# Designing a minibinder for a TrkA family potassium uptake protein

An exposed β-strand edge poses a chemical problem: its backbone offers hydrogen bonds, but greasy and charged side chains surround it, and a binder must pay for any water it strips from polar groups. Here the edge belongs to a TrkA family potassium uptake protein from Candidatus Faeciplasma, and the binder has 63 residues.

Target sequence: MKNISVKKDNKEIYGIIGAGRFGFALAHSLAEVGCEIIVLDKDPDRIKEVLSFTDNAFIVSGLTKDILSDCGVKNCDTVVVCIGEQIDTSILTTLNVLELGVKKVIAKASSLEHGAVLEKLGAEVVYPERDRAISLAMKLTSSKIMEYITINGEIDITEILLPTVPDGATVMSYGFRNKFGLNLIAIKHGETIITDIGPDTAVYSGDTVVVCGKRSDITKFEATL

Starting binder: MRRRSRVRLEVERRRNHRTRRFRRERGGGERSPTVGVVVPEDELDQLDELARTAEDILEEIAE

All structures and effects on binding come from computation, not experiment.

Initially, the binder's third strand pairs with target Asp55, Ala57, Ile59 and Ser61. Its helix lies against target Pro44 and Lys48, and polar side chains reach target Asp70. This design is the first running best. Below, residues belong to the binder unless marked as the target's.

## R14S/N16Y/G36F/V38R

Does R14S/N16Y/G36F/V38R bring about stronger predicted binding than the running best?

Result: No, predicted binding weakens greatly. Beforehand, loop residues Arg14 and Asn16 hydrogen-bond to target Asp70, while Gly36 and Val38 pair with the target strand. The mutant has no reliable pose. Bulk at 36 and charge beside target Ile67 may disrupt the pairing.

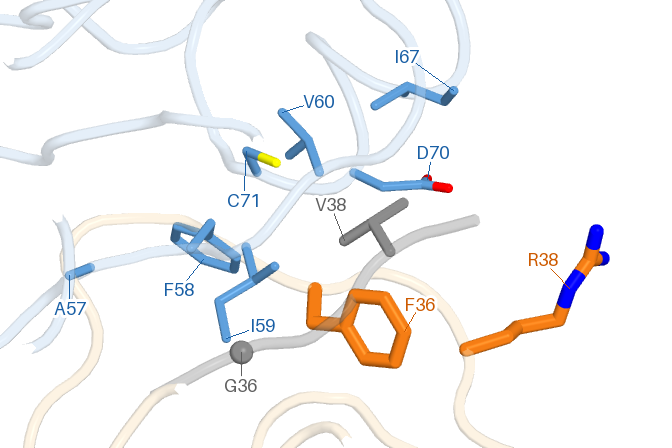
V38R and G36F overlaid on the earlier pose near target Ile59 and Ile67, with old side chains gray, new ones orange and target residues blue. These views use one predicted model apiece and draw its polar contacts as dashes; a bond that most other predictions lack is treated as absent in the text.

## R18Y/E43K/I57Q/E60W

In predicted binding, is R18Y/E43K/I57Q/E60W an improvement or a regression?

Result: A large regression. The mutations remove the charges that bridge Arg18 to target Asp70 and Glu60 to target Lys48. They also replace Glu43, which hydrogen-bonds to target Ser61, and make the helix's packing residue Ile57 polar. No dependable pose emerges to separate these effects.

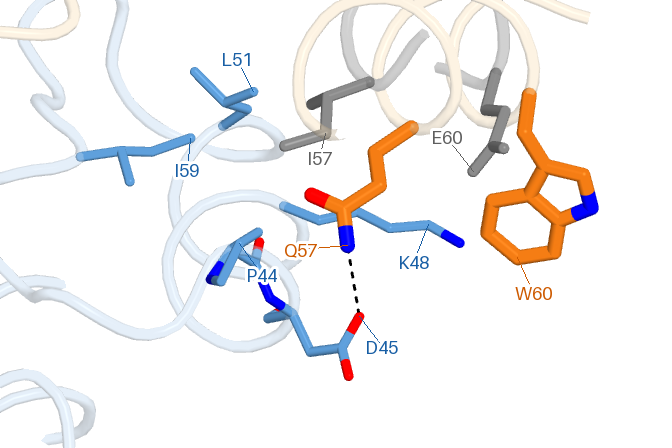
I57Q and E60W beside target Pro44 and Lys48.

## P33V/V35I/I61L

Relative to the running best, is P33V/V35I/I61L modelled as a tighter or looser binder?

Result: Looser. Originally, Pro33 grazes the target, Val35 rests on target Leu51 and Ile59, and Ile61 on target Lys48 and Leu51. The replacements stay nonpolar, yet the mutant's placement is uncertain, so contacts cannot explain the loss.

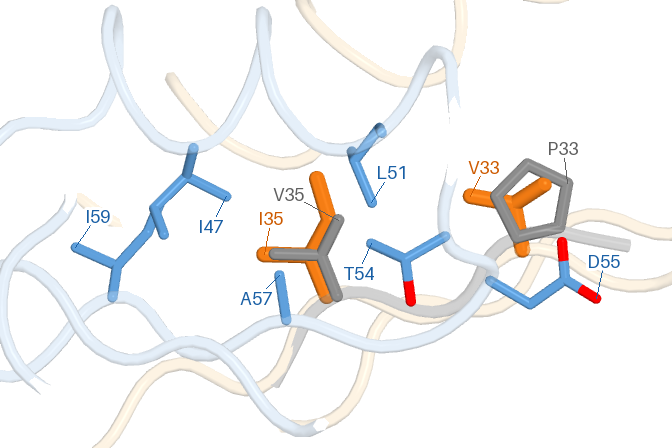
V35I and P33V near target Leu51, Asp55 and Ile59.

## R31K/S32L/E60Q

What's the verdict on R31K/S32L/E60Q?

Result: Unfavourable, with much weaker predicted binding. Arg31 forms a salt bridge with target Asp55, which Ser32 only brushes. Lysine shortens that reach, and neutral Gln60 cannot keep the salt bridge to target Lys48. Either could matter, but no trustworthy pose is found.

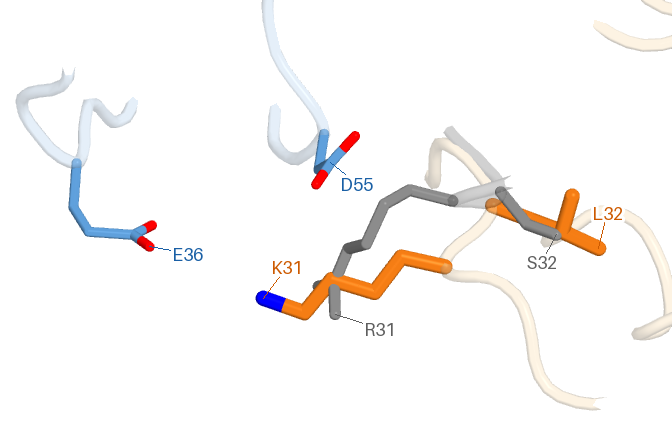
R31K and S32L near target Asp55.

## E10I/R14K/V35L

Is E10I/R14K/V35L likely to gain or lose affinity?

Result: It is predicted to lose affinity. Leu35 adds target Ala57 to the packing on target Leu51 and Ile59. However, Lys14 loses arginine's hydrogen bond to the backbone of target Asp70, and Val38 stops packing there, which may outweigh the gain. Position 10 makes no lasting contact either way.

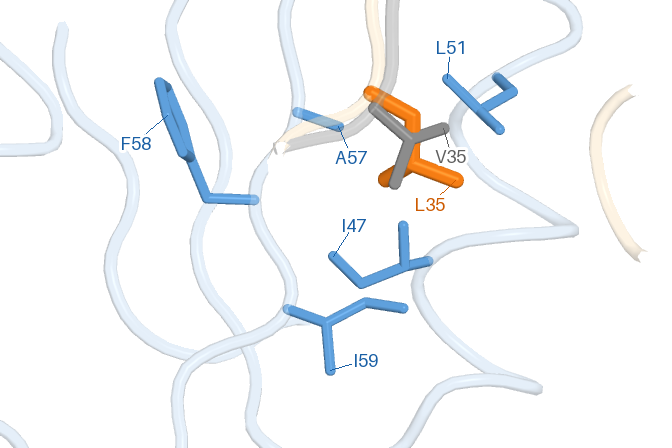
V35L among target Leu51, Ala57 and Ile59.

## R20L/P33V/V35L

Will R20L/P33V/V35L let the binder engage the target more strongly?

Result: Yes, according to the prediction, and it becomes the running best. Val33 packs on target Asp55, which proline only skims, and may suit a strand better. Leu35 still covers target Leu51 and Ile59, while position 20 stays off the interface.

Around target Asp70, Arg14 gains a salt bridge, Asn16, Arg18 and Val38 lose their contacts, and the like-charged Glu12 draws close. His17 now packs on target Asp66. No single mutation can claim the gain.

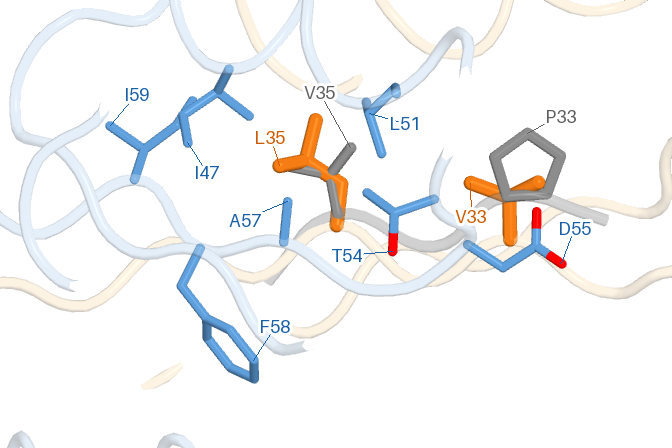
V35L and P33V against target Leu51, Asp55 and Ile59.

## R21L/R26I/V38A

Does R21L/R26I/V38A bring about stronger predicted binding than the running best?

Result: No; predicted binding roughly matches, and the running best stays. Leu21 trades a hydrogen bond to target Asp70's backbone for packing on target Phe58. Ile26 gives up arginine's bonds to target Leu51 and Asp55, but Arg31 gains hydrogen bonds to the backbone nearby. Ala38 keeps the strand pairing and target Ile67, losing target Val60. The exchanges seem to cancel.

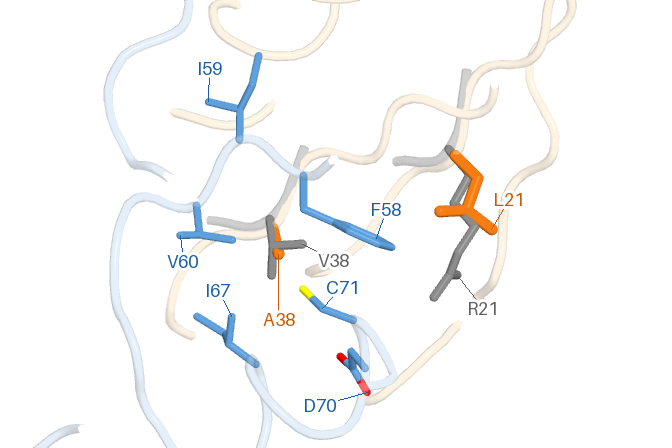
V38A and R21L near target Phe58, Val60 and Ile67.

## L35Q/E43D/L50N

In predicted binding, is L35Q/E43D/L50N an improvement or a regression?

Result: A severe regression, with no convincing pose. Gln35 puts an amide where leucine covers target Leu51 and Ile59, plausibly a poor match. Asn50 makes a helix position near target Pro44 and Ile59 polar too, and Asp43 shortens the partner of target Ser61.

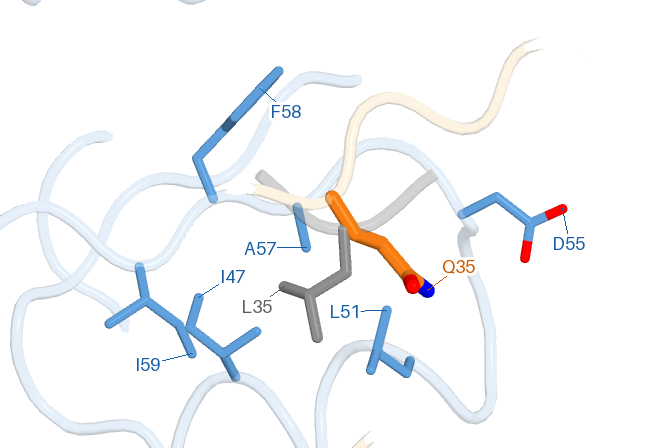
L35Q beside target Leu51 and Ile59.

## R26E/V33N/L58F

Relative to the running best, is R26E/V33N/L58F modelled as tighter or looser?

Result: Much looser. Glu26 loses arginine's bonds to target Leu51 and Asp55. Since the Ile26 mutant tolerates that loss, the added negative charge or the other mutations may matter more. Asn33 swaps packing on target Asp55 for a hydrogen bond to target Thr54's backbone, and Phe58 loses leucine's faint touch on target Leu51.

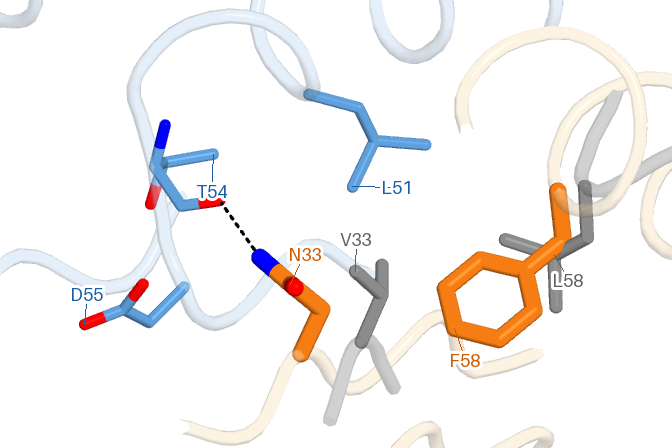
V33N and L58F near target Leu51, Thr54 and Asp55.

## E12Y/R31A/L58Q

What's the verdict on E12Y/R31A/L58Q?

Result: Strongly unfavourable for predicted binding. Tyr12 removes a like charge near target Asp70, which ought to help. But Ala31 cannot bridge to target Asp55, and Gln58 puts a polar group near target Leu51. Without a credible pose, the cause remains open.

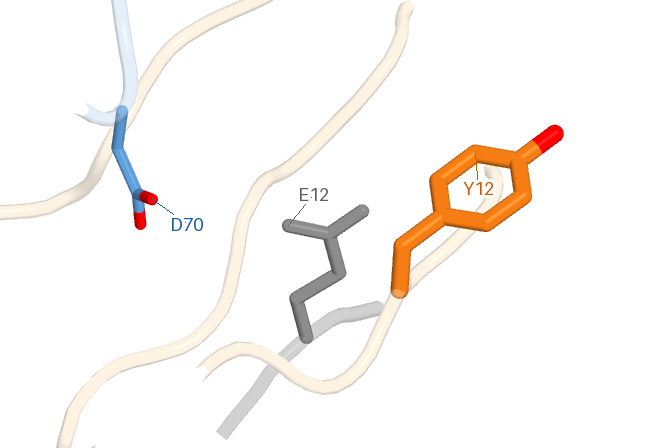
E12Y overlaid on the earlier pose beside target Asp70.

## R14K/P40V/E43D

Is R14K/P40V/E43D likely to gain or lose affinity?

Result: It is predicted to gain affinity and becomes the running best. Pro40 packs on target Ser61 and Ile67, whereas Val40 makes a backbone hydrogen bond to target Ser61. Proline has no backbone NH, so replacing it may extend the pairing. Asp43 keeps its hydrogen bond to that serine and adds packing. Lys14 retains the salt bridge to target Asp70, though Ile57 leaves target Pro44.

R14K and E43D also occur in earlier losing mutants, so their company evidently matters.

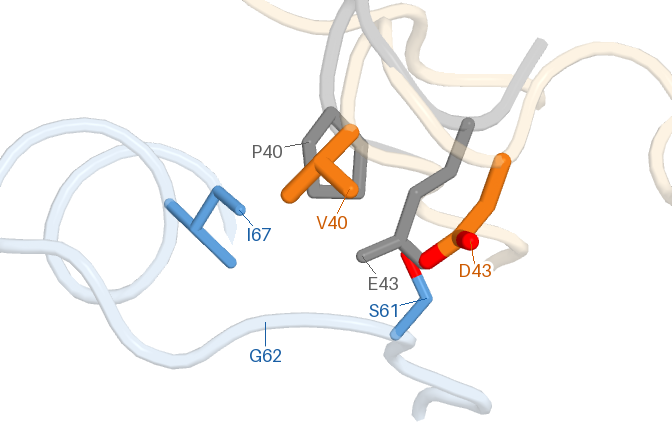
P40V and E43D around target Ser61.

## K14M/V33I/V38M

Will K14M/V33I/V38M let the binder engage the target more strongly?

Result: No, far less strongly in the prediction, which cannot settle on a pose. Met14 lacks the charge to pair with target Asp70. Ile33 adds bulk by target Asp55, and Met38 may be too long for valine's space against target Val60 and Ile67.

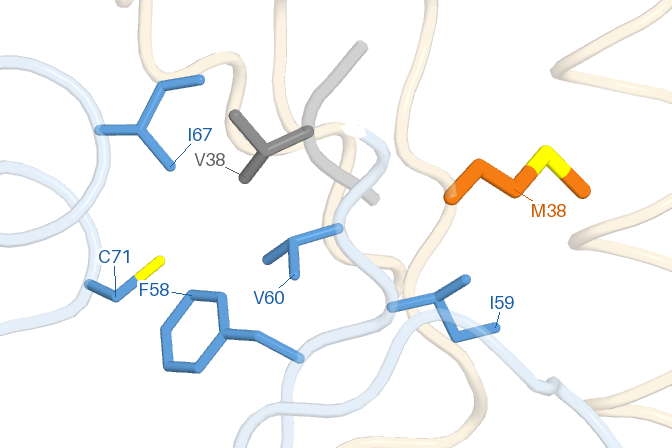
V38M overlaid on the earlier pose near target Val60, Ile67 and Cys71.

## K14R/L35V/V40D/D43E

Does K14R/L35V/V40D/D43E bring about stronger predicted binding than the running best?

Result: No, predicted binding falls sharply and the pose becomes uncertain. Arg14, Val35 and Glu43 restore starting residues that previously reach target Asp70, Leu51 and Ser61, respectively. Suspicion therefore falls on the newcomer Asp40, a poor strand former that brings charge near target Ile67, although it is not tested alone.

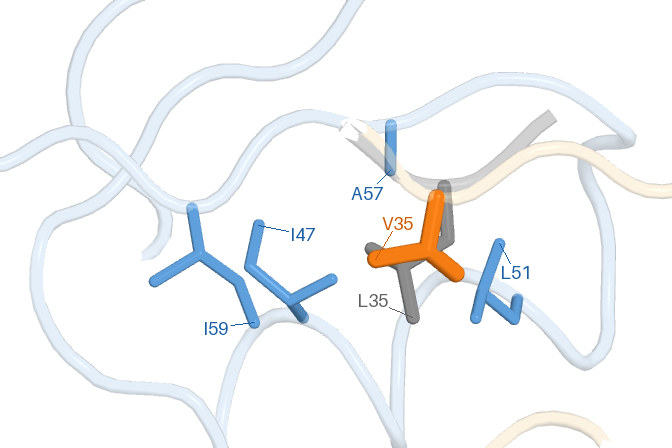
L35V beside target Leu51 and Ile59.

## H17N/L35R/E60R

In predicted binding, is H17N/L35R/E60R an improvement or a regression?

Result: A large regression, with no secure placement. Asn17 removes a ring that packs on target Asp66 and Ile67 and hydrogen-bonds to target Asp70. Arg35 brings charge to the greasy target Leu51 and Ile59, while Arg60 probably repels its former partner, target Lys48.

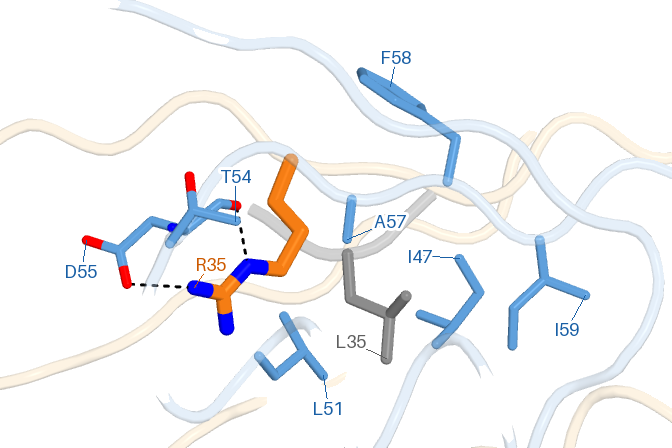
L35R beside target Leu51 and Ile59.

## D43W/L50Y/E60D

Relative to the running best, is D43W/L50Y/E60D modelled as tighter or looser?

Result: Far looser, and no reliable pose is found. Trp43 replaces the small acid bonded to target Ser61 with a bulky ring. Tyr50 enlarges a residue that skims target Pro44 and Ile59, and Asp60 may fall short of target Lys48.

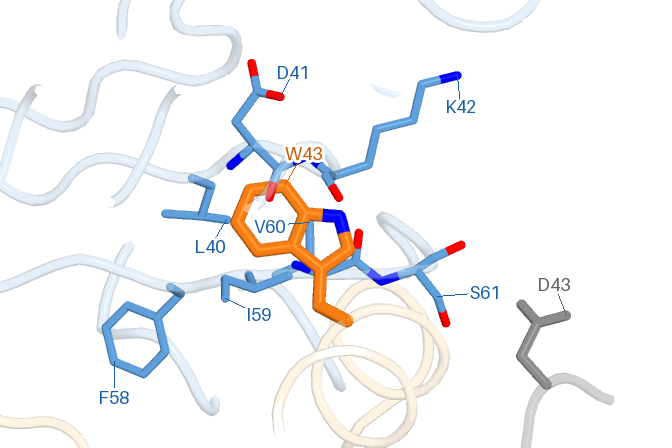
D43W overlaid on the earlier pose near target Lys42 and Ser61.

## S32L/V40A/E41D/I61L

What's the verdict on S32L/V40A/E41D/I61L?

Result: Favourable: predicted binding improves, giving a new running best. Ala40 keeps the backbone bond to target Ser61. Leu32 still only brushes target Asp55, position 41 stays off the interface, and Leu61 touches target Leu51 less than isoleucine does.

The gain may arise elsewhere: Thr19 now packs on target Asp70, Leu50 on target Ile59, and Val38 on target Cys71 instead of target Val60.

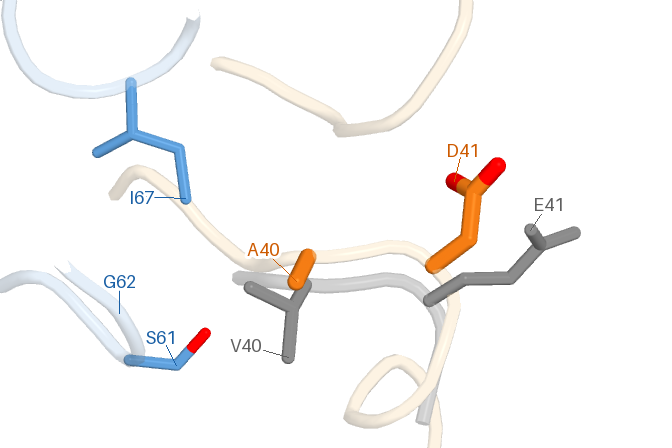
V40A and E41D near target Ser61 and Ile67.

## G27E/L50Y/T53A

Is G27E/L50Y/T53A likely to gain or lose affinity?

Result: It is predicted to lose affinity, so the running best stays. Tyr50 keeps target Ile59, adds packing on target Pro44 and Ser61, and hydrogen-bonds to target Lys42's backbone. Ala53 still touches target Pro44, and loop position 27 remains out of contact. Arg26 and Val37 also gain contacts, so the interface does not explain the decline.

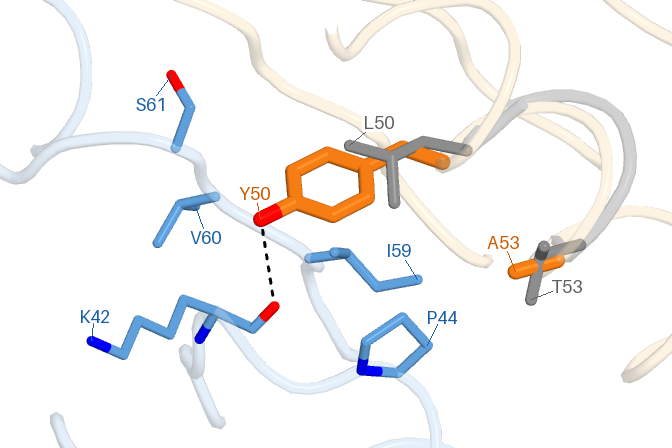
L50Y and T53A near target Lys42, Pro44 and Ile59.

## The overall best design

The best design combines R20L/P33V/V35L, R14K/P40V/E43D and S32L/V40A/E41D/I61L, leaving alanine at 40. It is predicted to bind far better than the start, with a confidently modelled interface.

Final binder: MRRRSRVRLEVERKRNHRTLRFRRERGGGERLVTLGVVVADDDLDQLDELARTAEDILEELAE

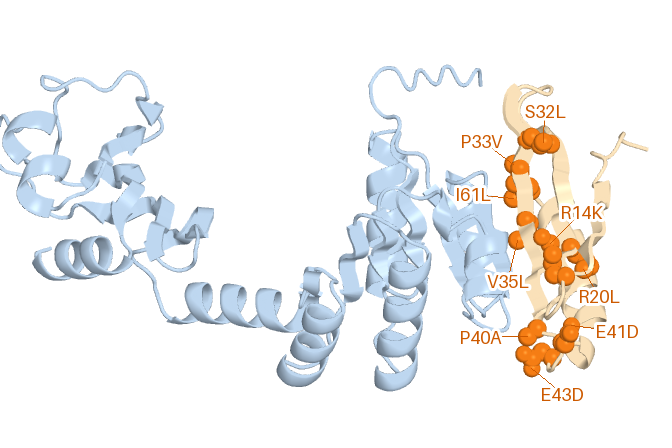
The final complex, with the target pale blue, the binder pale orange and side chains that differ from the start as orange spheres.

## What this target wants

The predictions favour strand pairing through binder positions 34, 36, 38 and 40, along target Asp55 to Ser61. The best design has glycine at 36, a compact nonpolar residue at 38, and alanine at 40, where valine also makes the backbone bond. Leucine at 35 covers target Leu51 and Ile59, and valine at 33 rests on target Asp55. On the helix, Leu50, Thr53 and Ile57 pack against target Ile59, Pro44 and Lys48.

Around this core, the predictions favour complementary polar groups: a positive residue at 14 and hydrogen bonders at 17, 19 and 21 for target Asp70, Arg31 for target Asp55, Asp43 for target Ser61, and Glu60 for target Lys48.

They disfavour mutants with polar or charged residues at 35, bulk at 36, 38 or 43, an acid at 40, or replacements of Arg31 or Glu60. Because every mutant carries several mutations, these preferences remain inferences, and extra contacts alone do not ensure better predicted binding.